Biochemist: The target is a BolA family transcriptional regulator from Gammaproteobacteria: MSRIEKIRTALMQNFKPQKLEIFDESHLHTGHHGAKSGKGHYRVLISSELFRGVPQIKRHKMVFKALGDLLDTDIHAISIDASTPD

The starting minibinder is: NEEPLTFKEYFNFIYTFLVAMLKGEATEEDMKFLVEEIVETTDSLEKLEEIFKYTEEQLKDDPLFEEYLKILKKIYKLALILFKEKEKKNQ

Modelled complex:
């Protein structure tokens, strides 16, 4: 299963999001290093009712917890746009 | 009952803002909100310093490092200001 599919599965299962877009941005960062650790750079746009009333840092923590070990094994850096629907 | 953020998690929280700034999607007001949340969740100057040291280390081999570092320095300066203000209010 690809890294994007692993990230998608984790976020779909934990948030049942109304919107989920995942972009692999590793090509912007990997020139001469190939992401030295073999890890990637990602951008996530996620919309879920579970974020309503939740400060941004806690929304990010919820996403990091859902990613679990992926944050250490597969992801070097991830940017997260965590919003509520409507 | 909230678990504190790890240094990797703080790095990615800051990284989100750095990416948004370079894309022209974030403002100085967004920076203030970001920094307020970091300061509110850190309970010592030492931890604050380690968050920024860790973050810089994670970025230093990135081709965009110089661009990120300019923004990171602004974030750090604001974080010191707001942390000191928080300490004064708690006295």
């Amino acid at each position: 299963m690809s890294r994007i599919e692993k990230i998608r599965t984790a976020l779909m299962q934990n948030f049942k999001p109304q919107k989920l877009e995942i972009f692999d941005e590793s090509h912007l960062h990997t020139g001469h290093h190939g992401a030295k650790s073999g890890k990637g750079h990602y951008r996530v746009l996620i919309s879920s009712e579970l974020f309503r009333g939740v400060p941004q840092i806690k929304r990010h923590k919820m996403v990091f917890k859902a990613l679990g070990d992926l944050l250490d094994t597969d992801i070097h850096a991830i940017s997260i746009d965590a919003s509520t629907p409507d | 009952n909230e678990e504190p953020l790890t240094f990797k998690e703080y790095f990615n929280f800051i990284y989100t803002f750095l990416v948004a700034m370079l894309k022209g999607e974030a403002t100085e007001e967004d920076m203030k909100f970001l920094v307020e949340e970091i300061v509110e969740t850190t309970d010592s100057l030492e931890k604050l310093e380690e968050i920024f040291k860790y973050t810089e280390e994670q970025l230093k081999d990135d081709p965009l490092f110089e661009e990120y570092l300019k923004i990171l320095k602004k974030i750090y300066k604001l974080a010191l200001i707001l942390f000191k203000e928080k300490e004064k209010k708690n006295q």

Structural biologist: All structures and binding changes here are computational predictions, not observations.

Biochemist: What does F7L+E9Q do to the binder?

Structural biologist: It scores far below the starting design, our baseline. In helix 1, E9 pairs with target K61 and packs against F64; Q9 gives up both and touches target L71. Position 7 makes no lasting contact, though its effect can't be separated.

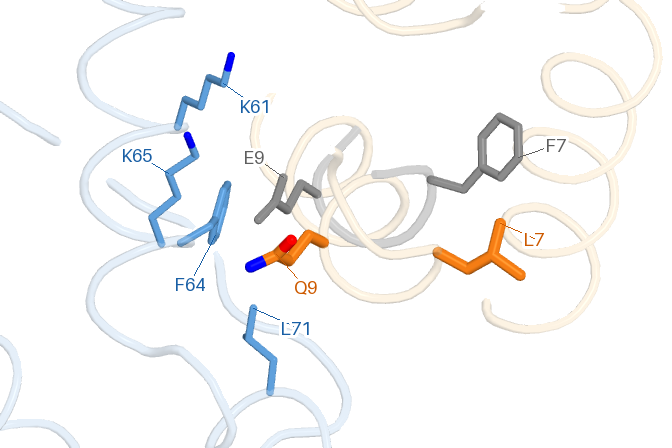
E9Q and F7L near target K61, F64 and L71, with old side chains gray, new ones orange and target residues blue. The close-ups each come from a single predicted structure, whose polar contacts are dashed; a bond that most other predictions lack is treated as absent in the text.

Biochemist: And E3D+E9Q+Q58K?

Structural biologist: This mutant scores below the baseline. Neither D3 nor Q9 keeps its salt bridge to target K61, which may explain the drop. Binder position 58 retains its backbone hydrogen bond to target H76.

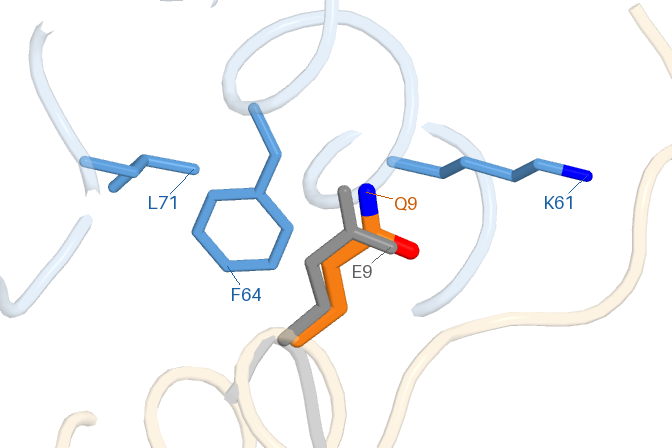
E9Q near target K61, F64 and L71.

Biochemist: What about L5F+Y15R?

Structural biologist: It scores far lower. Binder F5 adds packing against target F64, but R15 loses the tyrosine's hydrogen bond to target H29 and its packing on I78. That strand surface may prefer a ring to a flexible, charged chain.

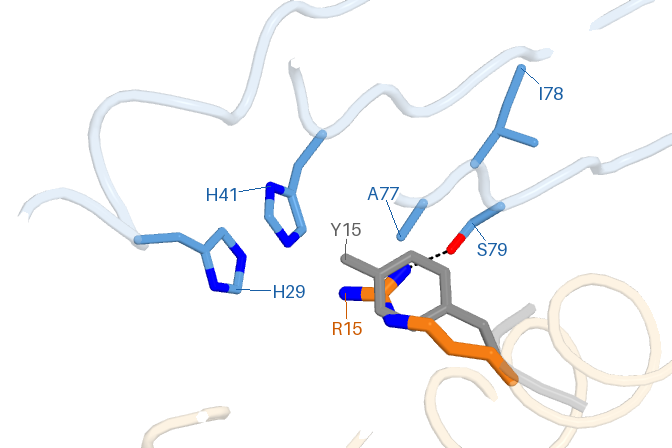
Y15R near target H29, A77, I78 and S79.

Biochemist: How does K8S+Q58K+D62N fare?

Structural biologist: Far below the baseline. Binder K8 donates hydrogen bonds to the backbone of target L71, I75 and H76; the short serine bonds to D72 instead. Binder K58 gains contact with target H76, while N62 nearly lets go of target H29.

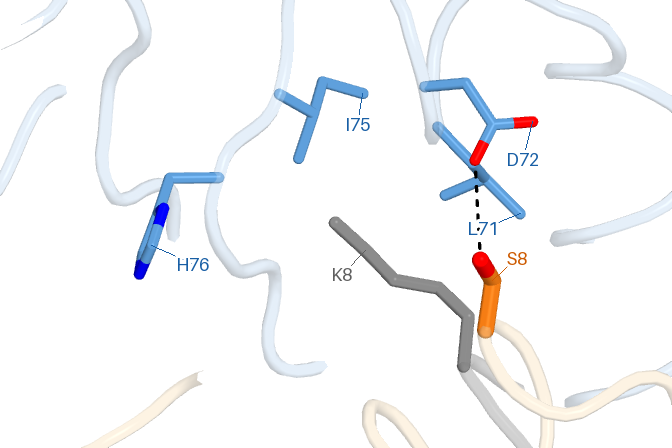
K8S near target L71, D72, I75 and H76.

Biochemist: L5E+T16Q?

Structural biologist: The pair scores far below the baseline, with no reliable pose to interpret. Binder L5 originally packs against target I57 and K61, and T16 hydrogen-bonds to target H60 and I80. Added charge or length could disturb either site.

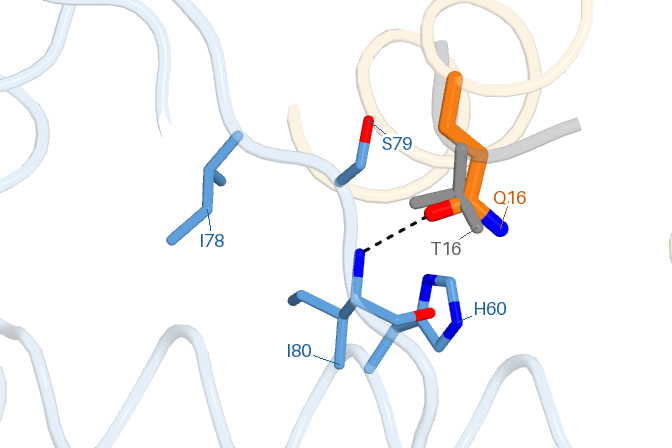
T16Q near target H60, S79 and I80.

Biochemist: And F11H+T16S+L64Q?

Structural biologist: It scores level with the baseline. Binder H11 loses the packing on target A77, and position 64 remains peripheral. S16 keeps the hydrogen bond to target I80's backbone, so a small hydroxyl side chain seems sufficient.

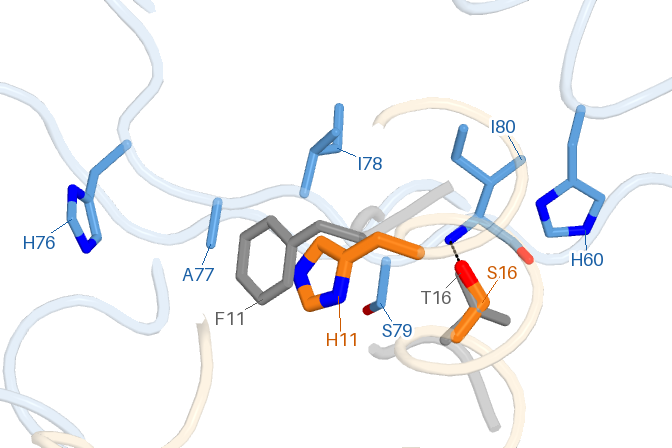
T16S and F11H near target H60, A77, S79 and I80.

Biochemist: What happens with F11I+E37K?

Structural biologist: It scores far lower, and its placement is uncertain. The original F11 rests on target A77, while E37, in helix 2, hydrogen-bonds to the backbone of target Q56 and I57. Lysine cannot accept such bonds and may be repelled by nearby lysines.

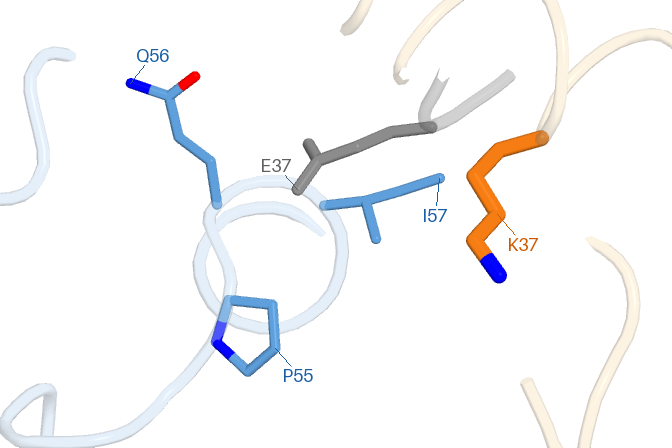
E37K near target P55, Q56 and I57.

Biochemist: F13M+Y54F?

Structural biologist: This scores above the baseline and replaces it. Binder F13 packs against target Q56, I57 and H60; flexible M13 reaches I57, K61 and F64, perhaps fitting that helix better. Binder E3 and E9 now pair with target K65. Position 54 has no stable target contact but may still contribute.

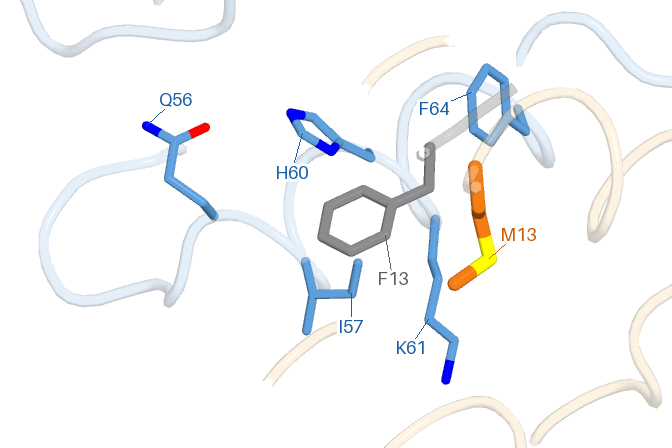
F13M near target Q56, I57, H60, K61 and F64.

Biochemist: What of E3D+D30A+F33A?

Structural biologist: It scores about the same, so the baseline stays. Binder D3 trades a salt bridge with target K65 for a backbone hydrogen bond. Positions 30 and 33, in helix 2, have little or no target contact to lose.

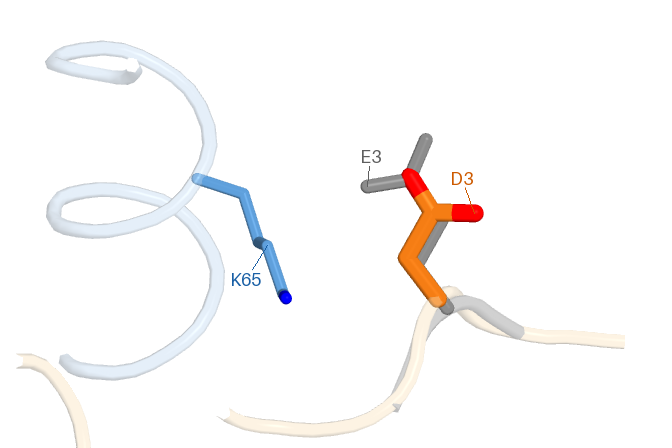
E3D near target K65.

Biochemist: And E9Q+D62N?

Structural biologist: Essentially unchanged, and not kept. Binder Q9 loses the salt bridge to target K65 but packs against F64 and bonds to its backbone, perhaps compensating. N62 still hydrogen-bonds to target H29. Neither acid seems essential in this background.

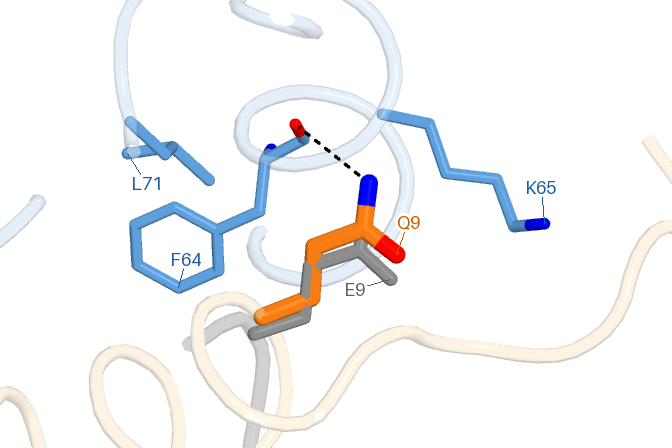
E9Q near target F64 and K65.

Biochemist: How about E2W+K8F+Y15F?

Structural biologist: That scores far below the baseline. Binder W2 forfeits a salt bridge to target K61, F8 cannot bond to the backbone around target H76, and F15 slips off target I78 and S79. The rings still pack, but apparently don't repay those losses.

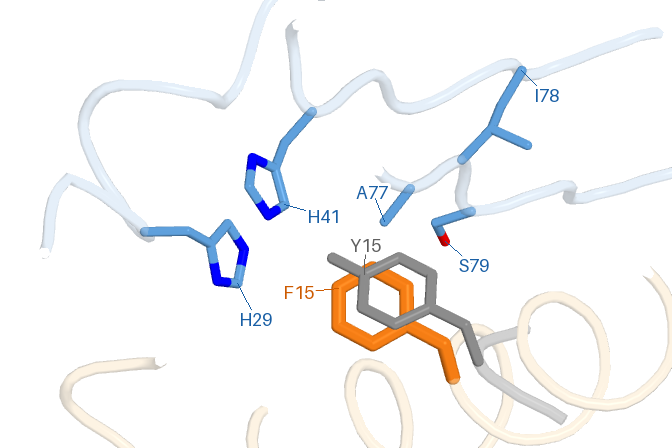
Y15F near target H29, A77, I78 and S79.

Biochemist: L5W+K8Y+E9Y?

Structural biologist: This mutant scores far beneath the baseline. Binder W5 reaches only target K61, as leucine does. The tyrosines both settle against target L71, giving up K8's backbone bonds and E9's salt bridge, probably a poor exchange.

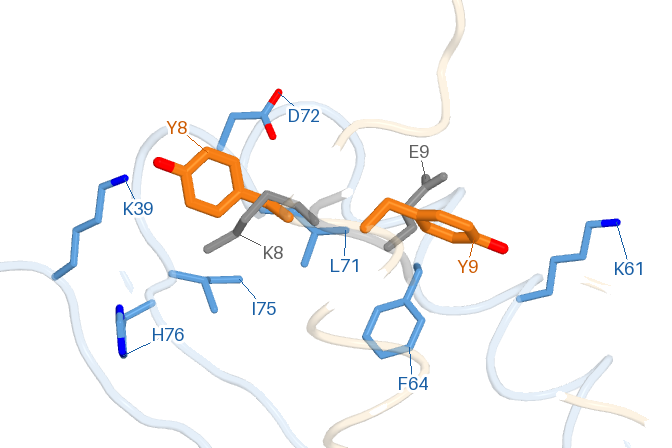
K8Y and E9Y near target F64, L71 and D72.

Biochemist: What does N12F+M13Y give?

Structural biologist: It scores far lower. Binder F12 touches more of the target but loses asparagine's hydrogen bond to the backbone of target I78, possibly leaving that strand edge unsatisfied. Y13 lacks methionine's contacts with target K61 and F64.

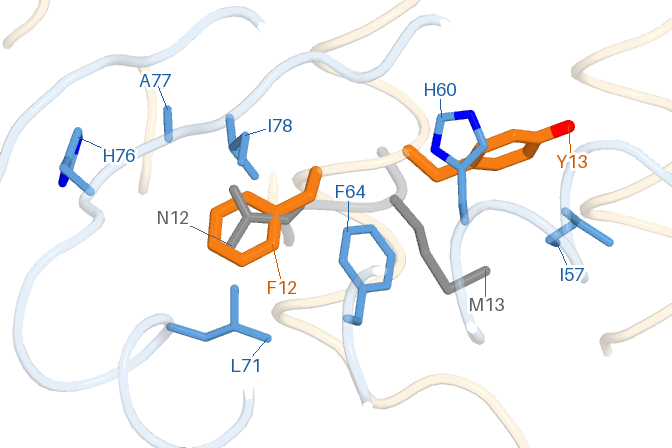
N12F and M13Y near target I57, F64 and I78.

Biochemist: And L5W+N12Y?

Structural biologist: Far below the baseline. Binder W5 adds contact with target I57, and Y12 bonds to the backbone of target L71 instead of I78. Again, broader packing doesn't seem to replace the asparagine.

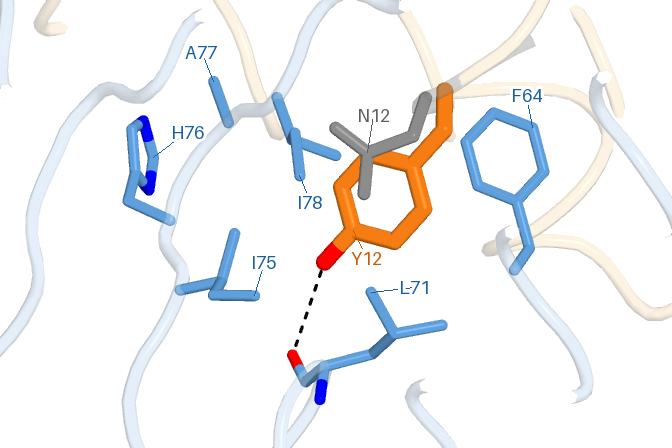
N12Y near target F64, L71 and I78.

Biochemist: K8S+F33A+Q58K?

Structural biologist: It scores above the baseline and is carried forward. Binder S8 hydrogen-bonds to target D72 while packing on L71, and A33 stays marginal. Binder K58, in helix 3, adds a bond to target H76's backbone, perhaps taking over from K8. K8S and Q58K also occur in an earlier mutant that scores far lower, so context evidently matters.

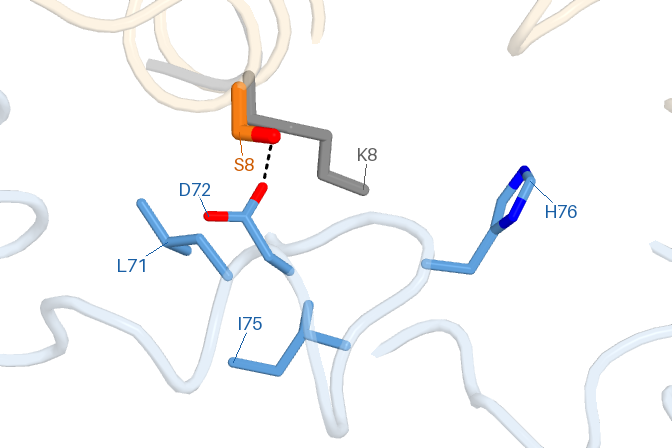
K8S near target L71, D72, I75 and H76.

Biochemist: What about N12W+Y15N+D61Q?

Structural biologist: It scores far below the new baseline. The pose shifts, W12 loses the bond to target I78, and N15 largely abandons the target's A77–S79 surface. Binder position 61 has little contact to lose, so helix 1 is the likelier cause.

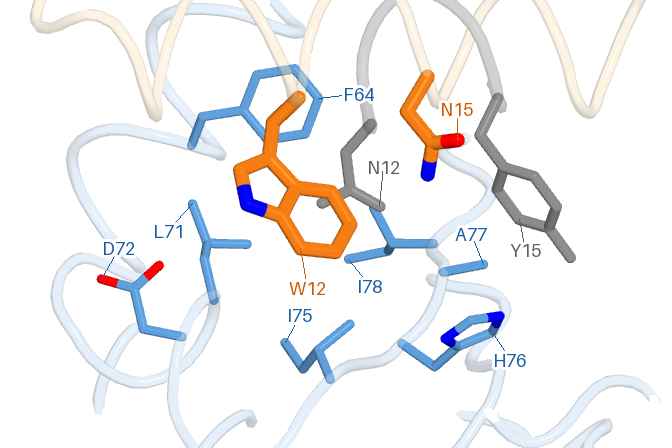
N12W and Y15N near target F64, A77 and I78.

Biochemist: And E2H+T16I+K58R?

Structural biologist: The mutant scores lower. Binder H2 loses salt bridges to target K58 and K61. Lacking a hydroxyl, I16 cannot bond to the backbone of target I78 and I80. Binder R58 holds target H76 and adds a bond to I75, apparently too little to compensate.

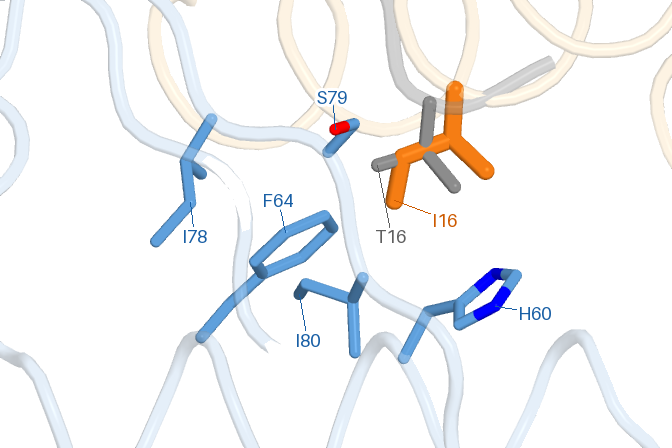
T16I near target H60, F64, I78 and I80.

Biochemist: K23Y+L34N+E37Q?

Structural biologist: It scores far below the baseline. Binder Y23 removes a positive charge beside target R43, but N34 mostly loses its packing on target I57, and Q37 loses salt bridges to target K58 and K61. Those helix 2 losses probably dominate.

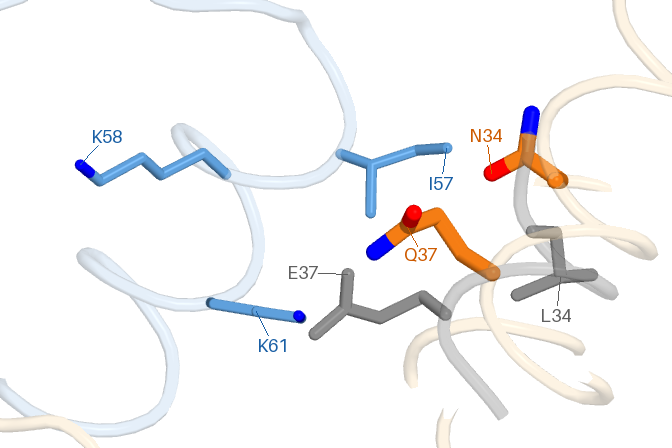
E37Q and L34N near target I57, K58 and K61.

Biochemist: Which design is best overall?

Structural biologist: The one carrying K8S+F13M+F33A+Y54F+Q58K, which scores far above the start with a confidently predicted interface: NEEPLTFSEYFNMIYTFLVAMLKGEATEEDMKALVEEIVETTDSLEKLEEIFKFTEEKLKDDPLFEEYLKILKKIYKLALILFKEKEKKNQ

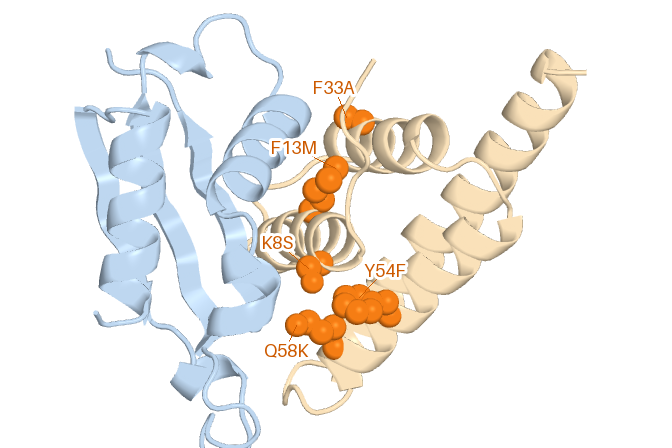
The final complex, target pale blue and binder pale orange, with changed side chains as orange spheres.

Biochemist: What does this target want from a binder?

Structural biologist: The predictions favor a helix laid along the target's A77–I80 strand, with compact polar residues, N12 and T16 or S16, bonding to its backbone and Y15 covering its surface. Hydrophobic M13 suits target I57 and F64, with binder L34 also against I57. Acids at binder positions 2 and 37 complement target K58 and K61, while E9 is more negotiable. In the final background, binder S8 and K58 suit target D72 and H76.

The predictions disfavor rings at 8 and 12, longer or nonpolar residues at 16, replacing Y15, and removing the charge at 37. Since substitutions come in groups, each preference is an inference, but extra bulk repeatedly fails to make up for lost polar contacts.